# Nanobody mutations against the heme-degrading monooxygenase IsdI

The target is the heme-degrading monooxygenase IsdI from Exiguobacterium.

Target sequence: MWIVMNKLDVEKGKVEAVKSRFETTKGIESMDGFIRMQVLTDTSDETKDQVVIMTTWRDAASFENWRDSGAYKHAHKKRDDGTSDVKPIVLGNTVSQYEVAIEHGASTNHV

Starting nanobody binder, numbered sequentially along the chain like the target: EVQLVESGGGLVQPGGSLTLSCAASGSNFPFFYMAWYRQAPGKKRELVAGIAFWFFTYYMDSVKGRFTISRDNAKNSVYLQMNSLRAEDTAVYYCTAREPHTPNRPSREYWGQGTLVTVSS

Here is the predicted structure of the unmutated complex.
């Protein structure tokens, strides 16, 4: 299992505006080897907020196929009238990737 | 290293349209912040439009409703559709890319060599 984290540095107070854009999945859920997406938020820092887009994949190749596929290459059609969100509130990002080496699950007897 | 190649500039009449293209090298293109800047002679360089991961977009006020930024992640390309062109849109247009930080590399910003757009009768 392969995890990719795209950690977005967000202007303080703007976490809701950023995270709400991920309520639409843009077709990632249909990619072969896609397991899940979790959108994580951290508002604990006084100067900035963070939104982490954590995706879990069967393997690195499955992620690379999505990354290179252009699965959302036509998204500009959603905003072809020239309207846009408020000035970009994503200040930067960090991308990191991990192989899942060890996993412990909850007991499944009663869930 | 990221390299950027702009194309699509030229001479156009007021009210006309033009599409700028930028092809980028690199394997993490979907995570890049891609943008178009412009600089007219004797003026400051200004951010025209930007498009980030998950298609977050930005437009400067004077181009809203006339210009549309888009990206094709399969082709490592970004586009600027410019409609209803005006004389004040005359400038050299630059494609830019900001790559994300990774554990092994800090973020870097890259610039193309520019493409000239001239709006004249």
């Amino acid at each position: 299992m392969w995890i990719v984290m795209n950690k977005l540095d967000v202007e303080k107070g703007k976490v809701e505006a950023v995270k709400s854009r991920f309520e639409t999945t843009k077709g990632i859920e249909s990619m072969d080897g896609f397991i899940r997406m979790q959108v994580l938020t951290d508002t604990s820092d006084e100067t900035k907020d963070q939104v982490v887009i954590m995706t879990t994949w069967r393997d690195a190749a499955s992620f690379e196929n999505w990354r290179d596929s252009g699965a959302y290459k036509h998204a500009h059609k959603k905003r072809d009238d020239g309207t846009s969100d408020v000035k970009p509130i994503v200040l930067g990002n960090t991308v990191s990737q991990y192989e899942v080496a060890i996993e412990h699950g909850a007991s499944t007897n009663h869930v | 290293e990221v390299q950027l190649v702009e194309s699509g500039g030229g001479l156009v009449q007021p009210g006309g349209s033009l599409t700028l293209s930028c092809a980028a090298s690199g394997s993490n293109f979907p995570f890049f912040y891609m943008a178009w800047y412009r600089q007219a002679p004797g003026k400051k360089r200004e951010l025209v439009a930007g498009i980030a991961f998950w298609f977050f977009t930005y437009y400067m006020d004077s181009v809203k409703g006339r210009f549309t930024i888009s990206r094709d992640n399969a082709k490592n390309s970004v586009y600027l559709q410019m409609n209803s062109l005006r004389a004040e849109d005359t400038a050299v247009y630059y494609c830019t890319a900001r790559e994300p930080h990774t554990p092994n590399r800090p973020s870097r910003e890259y610039w193309g060599q520019g493409t000239l757009v001239t709006v004249s009768s």

Every structure and every effect on binding described here is a computed prediction rather than a measurement.

## Trial 1: p.Trp54Ser

Suppose the starting binder carries p.Trp54Ser. Is it predicted to be a poorer binder?

Yes, a far poorer one. In CDR2, Trp54 lies against target Arg21, Phe22, Thr25, Lys26 and Met37 and hydrogen-bonds to the Arg21 backbone. With serine, no reliable pose emerges, probably because so small a side chain cannot replace the broad indole ring. The starting binder remains the working design.

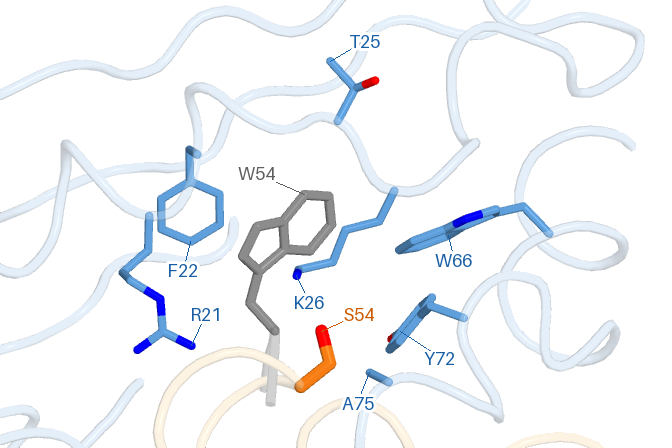
Mutation p.Trp54Ser laid onto the earlier pose near target Arg21, Phe22 and Lys26, with the old side chain gray, the new one orange and target residues blue. Throughout, dashed lines are the polar contacts of just the one model drawn; the text counts only contacts that most of the models share.

## Trial 2: p.Pro103Phe

Is p.Pro103Phe a mutation you would regret ordering?

Probably; predicted binding gets much worse. Pro103 in CDR3 rests on target Ser96, whereas the mutant cannot be placed with confidence. Phenylalanine may be too bulky, or the loop may need proline's rigidity. Pro103 stays.

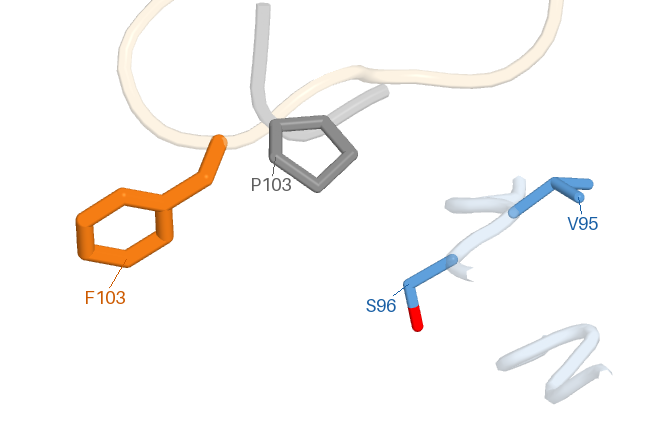
Mutation p.Pro103Phe laid onto the earlier pose, beside target Val95 and Ser96.

## Trial 3: p.Phe56Tyr

With p.Phe56Tyr, would the binder hold the target more firmly?

No, less firmly, by prediction. Phe56 in CDR2 meets target Val18, Arg21 and Phe22. Tyrosine adds a hydroxyl that this largely nonpolar patch may accommodate poorly, though the mutant's pose is too uncertain to confirm that. The mutation is dropped.

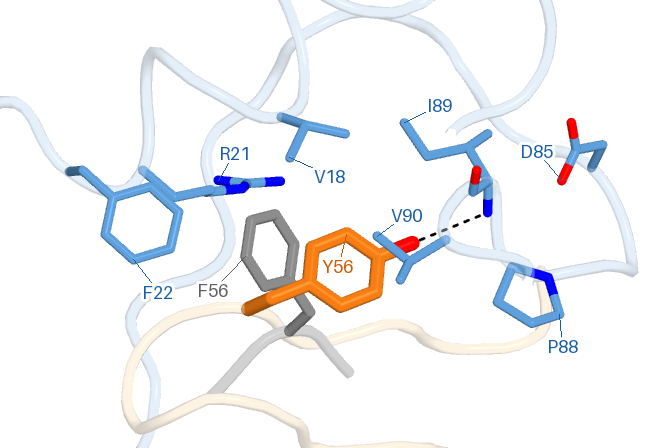
Mutation p.Phe56Tyr with target Val18, Arg21, Phe22 and Val90.

## Trial 4: p.Pro30Ala

Is p.Pro30Ala beneficial, detrimental or neutral?

Neutral, as modelled. Pro30 in CDR1 leans on target Arg67 and Tyr72, which alanine only grazes. Binder Asn28 gains contact with target Arg67 and a hydrogen bond to Asp68, while binder Pro103 leaves target Ser96. These changes may cancel out, and alanine is not adopted.

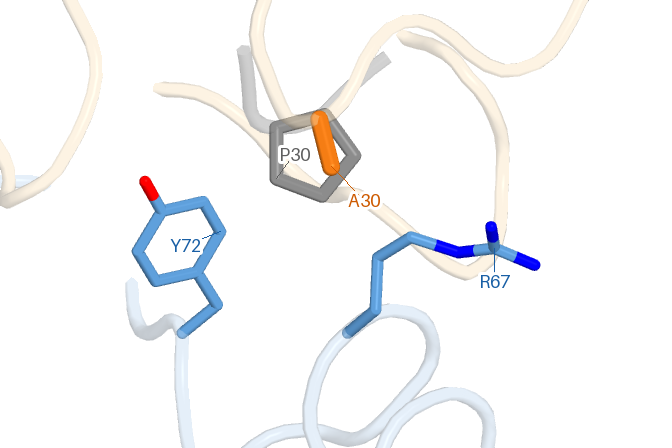
Mutation p.Pro30Ala beside target Arg67 and Tyr72.

## Trial 5: p.Phe53Tyr

Assume p.Phe53Tyr is introduced. Is binding predicted to drop?

Yes, it is predicted to drop. Phe53 in CDR2 sits among target Phe22, Ile53 and Trp66, and the mutant has no dependable pose. Burying a hydroxyl among these hydrophobic side chains plausibly costs more than it returns. Phe53 stays.

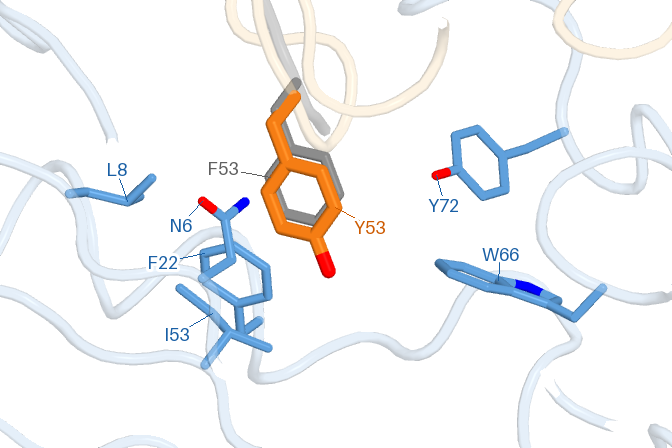
Mutation p.Phe53Tyr with target Phe22, Ile53 and Trp66.

## Trial 6: p.Phe31Asn

Suppose p.Phe31Asn is present. Would the nanobody become a poorer binder?

Yes, it is predicted to be far poorer. Phe31 in CDR1 contacts target Asn6, Phe63 and Val95, and its backbone hydrogen-bonds to target Asn93. Small, polar asparagine probably cannot supply the same packing, and the binding geometry becomes uncertain. The working design is unchanged.

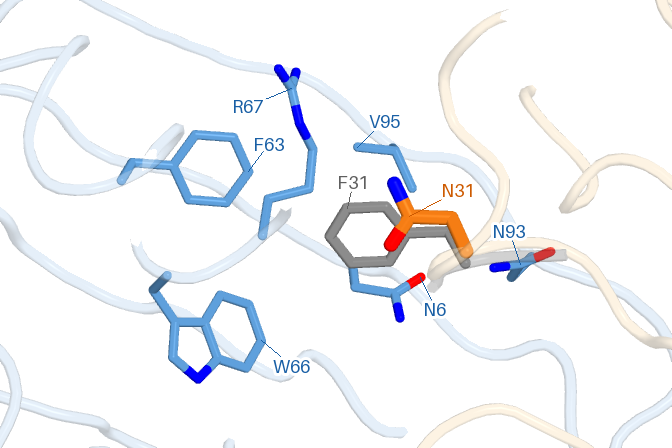
Mutation p.Phe31Asn laid onto the earlier pose, near target Asn6, Phe63 and Val95.

## Trial 7: p.Phe31Trp

As far as binding goes, would you regret ordering p.Phe31Trp?

Probably; computed binding gets worse. Tryptophan offers a larger aromatic ring to target Asn6, Phe63 and Val95, yet yields no trustworthy pose. Together with the heavier loss for asparagine, this suggests a site that prefers a hydrophobic group of phenylalanine's size. Binder Phe31 stays.

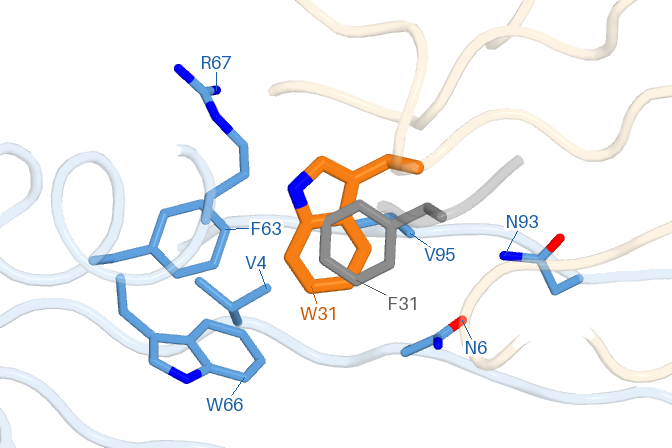
Mutation p.Phe31Trp with target Asn6, Phe63, Trp66 and Val95.

## Trial 8: p.Pro30Val

Would a binder carrying p.Pro30Val grip the target more firmly?

Yes, a firmer grip is predicted. Valine keeps proline's contacts with target Arg67 and Tyr72 and also reaches Trp66. Binder Asn28 gains the same interactions as in the neutral alanine variant, so valine's branched, nonpolar side chain is the likelier source of improvement. The working design takes Val30.

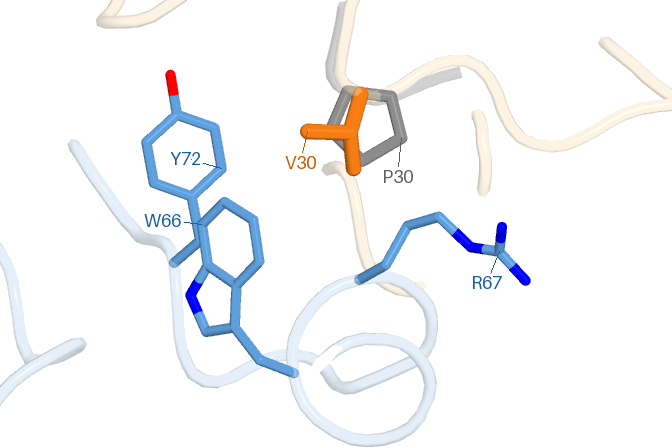
Mutation p.Pro30Val beside target Trp66, Arg67 and Tyr72.

## Trial 9: p.Arg98Phe

Which describes p.Arg98Phe: beneficial, detrimental or neutral?

The prediction is neutral. Arg98 in CDR3 only brushes target Leu91 and Gly92, and phenylalanine finds no consistent partner, although binder Tyr59 picks up target Ser84. A hydrophobic ring presumably adds little without a surface to cover. Arg98 stays.

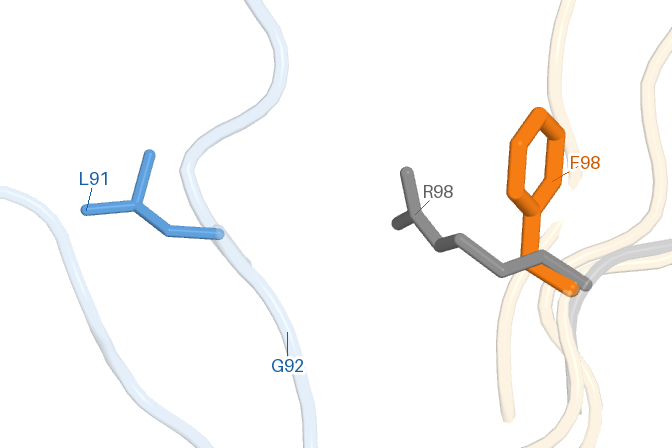
Mutation p.Arg98Phe near target Leu91 and Gly92.

## Trial 10: p.Phe55Thr

If p.Phe55Thr is introduced, is binding expected to fall?

No, it is expected to stay level. Threonine at this CDR2 position gives up the ring's contacts with target Lys26, Tyr72 and Lys73, but its backbone still hydrogen-bonds to target Arg21. The ring therefore seems to contribute little overall. The working design is unchanged.

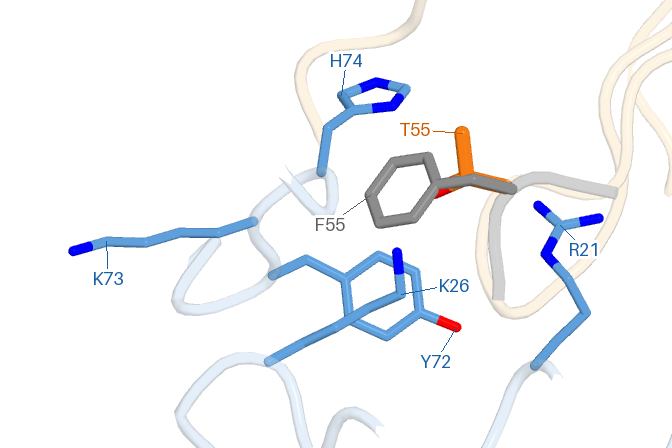
Mutation p.Phe55Thr with target Arg21, Lys26, Tyr72 and Lys73.

## Trial 11: p.His101Tyr

Suppose the nanobody has p.His101Tyr. Does that make it a poorer binder?

Yes, a poorer one in the prediction. In CDR3, both residues form backbone-to-backbone hydrogen bonds with target Asn93 and Val95 and lie against Thr94. Binder Tyr59 even gains contact with target Ser84, so the contacts do not explain the loss. His101 stays.

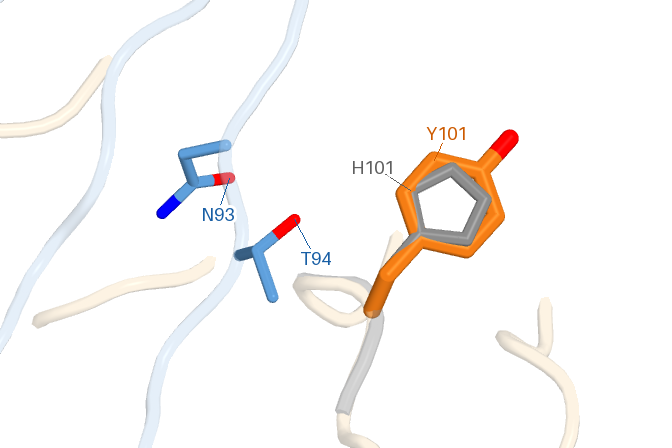
Mutation p.His101Tyr beside target Asn93 and Thr94.

## Trial 12: p.Thr57Asn

Would ordering p.Thr57Asn be cause for regret?

Probably; modelled binding worsens. Thr57 in CDR2 skims target Asp81 and Ser84, and asparagine touches target His74 and Asp81 just as lightly. The pose shifts, however. Binder Phe31, Trp54 and Phe55 gain contacts with target Val4, Trp66 and Phe22, respectively, while Trp54 loses its hydrogen bond to target Arg21 and its packing against Arg21 and Thr25. That disturbance may outweigh the gains. Thr57 stays.

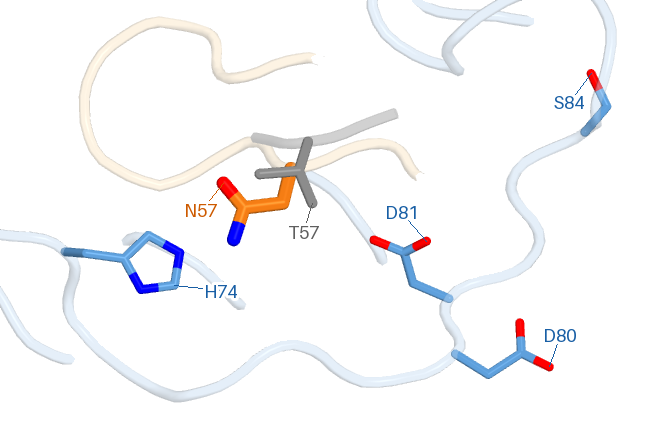
Mutation p.Thr57Asn near target His74, Asp81 and Ser84.

## Trial 13: p.Thr57His

With p.Thr57His, would the binder hold on more firmly?

No, about as firmly as before, by prediction. Histidine trades threonine's glancing contacts with target Asp81 and Ser84 for an equally faint one with Asp85. Neither side chain appears to engage this target loop much, and the mutation is not kept.

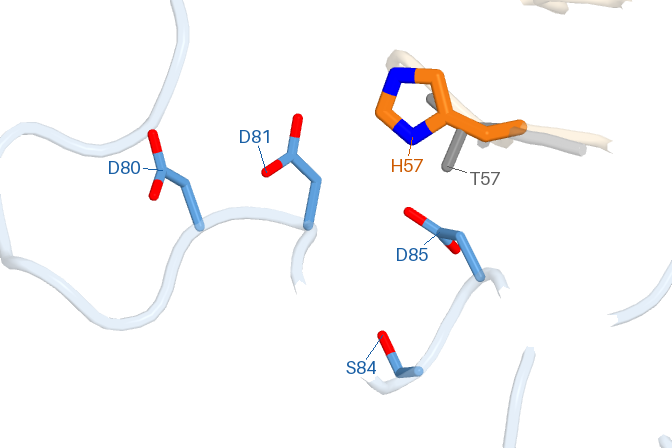
Mutation p.Thr57His near target Asp81, Ser84 and Asp85.

## Trial 14: p.Phe56Ile

Would you call p.Phe56Ile beneficial, detrimental or neutral?

Beneficial, as computed. Isoleucine loses target Val18 but retains Arg21, Phe22 and Val90. Nearby, binder Ala52 now meets target Val90, and binder Trp54 reaches target Ile28 and hydrogen-bonds to the Thr24 backbone. Unlike tyrosine, isoleucine is smaller than phenylalanine and wholly nonpolar, which may let CDR2 settle closer. Ile56 joins the working design.

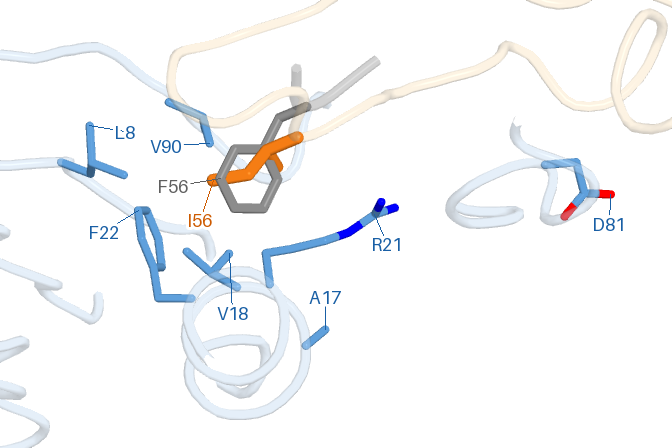
Mutation p.Phe56Ile with target Val18, Arg21, Phe22 and Val90.

## Trial 15: p.Tyr33Ile

Assume the binder acquires p.Tyr33Ile. Is binding predicted to decline?

No, it is predicted to rise. Tyr33 in CDR1 hardly reaches target Pro88 and Val90, whereas isoleucine rests on Gly92. Binder Arg98 gains a hydrogen bond to the backbone of target Leu91. Binder Asn28 forms a new hydrogen bond to target Arg67, but loses its packing there and its bonds to the Arg67 backbone and Asp68. Glycine leaves a strand's backbone exposed, and a compact side chain may fit against it better. Ile33 is carried forward.

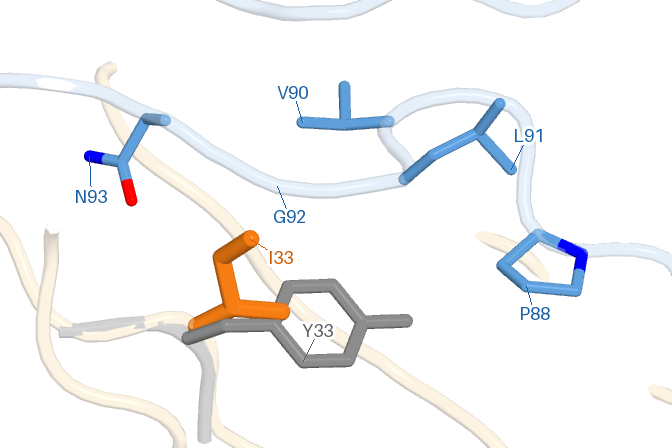
Mutation p.Tyr33Ile with target Pro88, Val90, Leu91 and Gly92.

## Trial 16: p.Phe55Asp

Suppose p.Phe55Asp is added. Would the result be a poorer binder?

No, a better one is predicted. Phe55 lies against target Lys26, Tyr72, Lys73 and His74. Aspartate keeps the Tyr72 contact and the bond from its own backbone to target Arg21, and adds hydrogen bonds to Tyr72 and His74. Elsewhere, binder Asn28 returns to its earlier interactions with target Arg67 and Asp68, and binder Val30 loses target Tyr72. Since removing the ring with threonine is neutral in an earlier design, the new hydrogen bonds are a plausible cause, perhaps helped by negative charge near the lysines. The working design takes Asp55.

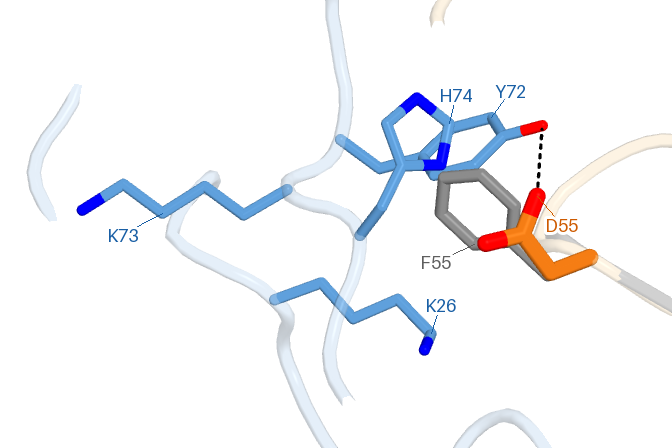
Mutation p.Phe55Asp with target Lys26, Tyr72, Lys73 and His74.

## Trial 17: p.Trp54Ser

On the present working design, is p.Trp54Ser an order you would regret?

Probably; predicted binding gets far worse. Binder Trp54 now touches target Arg21, Phe22, Thr25, Lys26, Ile28, Met37, Trp66 and Tyr72, and hydrogen-bonds to the backbones of Arg21 and Thr24. Serine packs against only Phe22 and Tyr72, though it hydrogen-bonds to Lys26 and Tyr72. Other contacts rearrange too, with binder Arg71 losing its bond to target His74. As in the starting binder, serine apparently cannot replace the indole's buried surface. Trp54 stays.

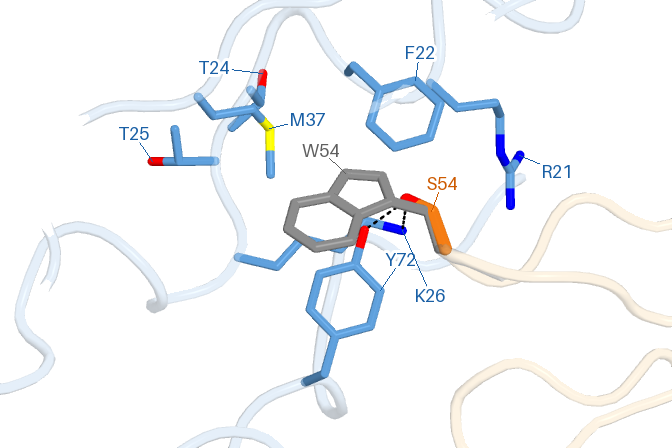
Mutation p.Trp54Ser with target Arg21, Phe22, Lys26, Met37 and Tyr72.

## The resulting design

The best design combines p.Pro30Val, p.Tyr33Ile, p.Phe55Asp and p.Phe56Ile. It is predicted to bind far better than the starting nanobody, with a confidently modelled interface.

Final sequence: EVQLVESGGGLVQPGGSLTLSCAASGSNFVFFIMAWYRQAPGKKRELVAGIAFWDITYYMDSVKGRFTISRDNAKNSVYLQMNSLRAEDTAVYYCTAREPHTPNRPSREYWGQGTLVTVSS

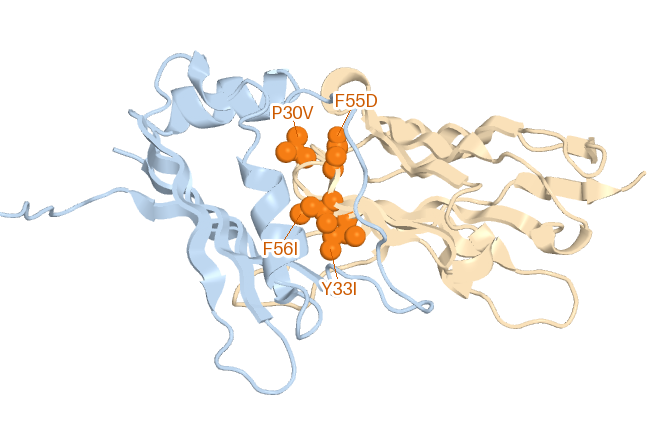
The whole final complex, with the target pale blue, the binder pale orange and side chains that differ from the start as orange spheres.

## What IsdI wants from a binder

The predictions favor an aromatic core of binder Phe31, Phe53 and Trp54, set against target residues that include Phe22, Phe63 and Trp66. Around it they favor branched, nonpolar side chains: binder Val30 by target Arg67, Ile33 on target Gly92, and Ile56 against target Phe22 and Val90. Binder position 55 does best with aspartate, which hydrogen-bonds to target Tyr72 and His74. In CDR3, they favor keeping His101, whose backbone pairs with target Asn93, and Pro103.

They argue against small polar residues at binder positions 31 and 54, added hydroxyls at 53 and 56, larger rings at 31, 101 and 103, and asparagine at 57, which shifts the modelled pose and unsettles Trp54.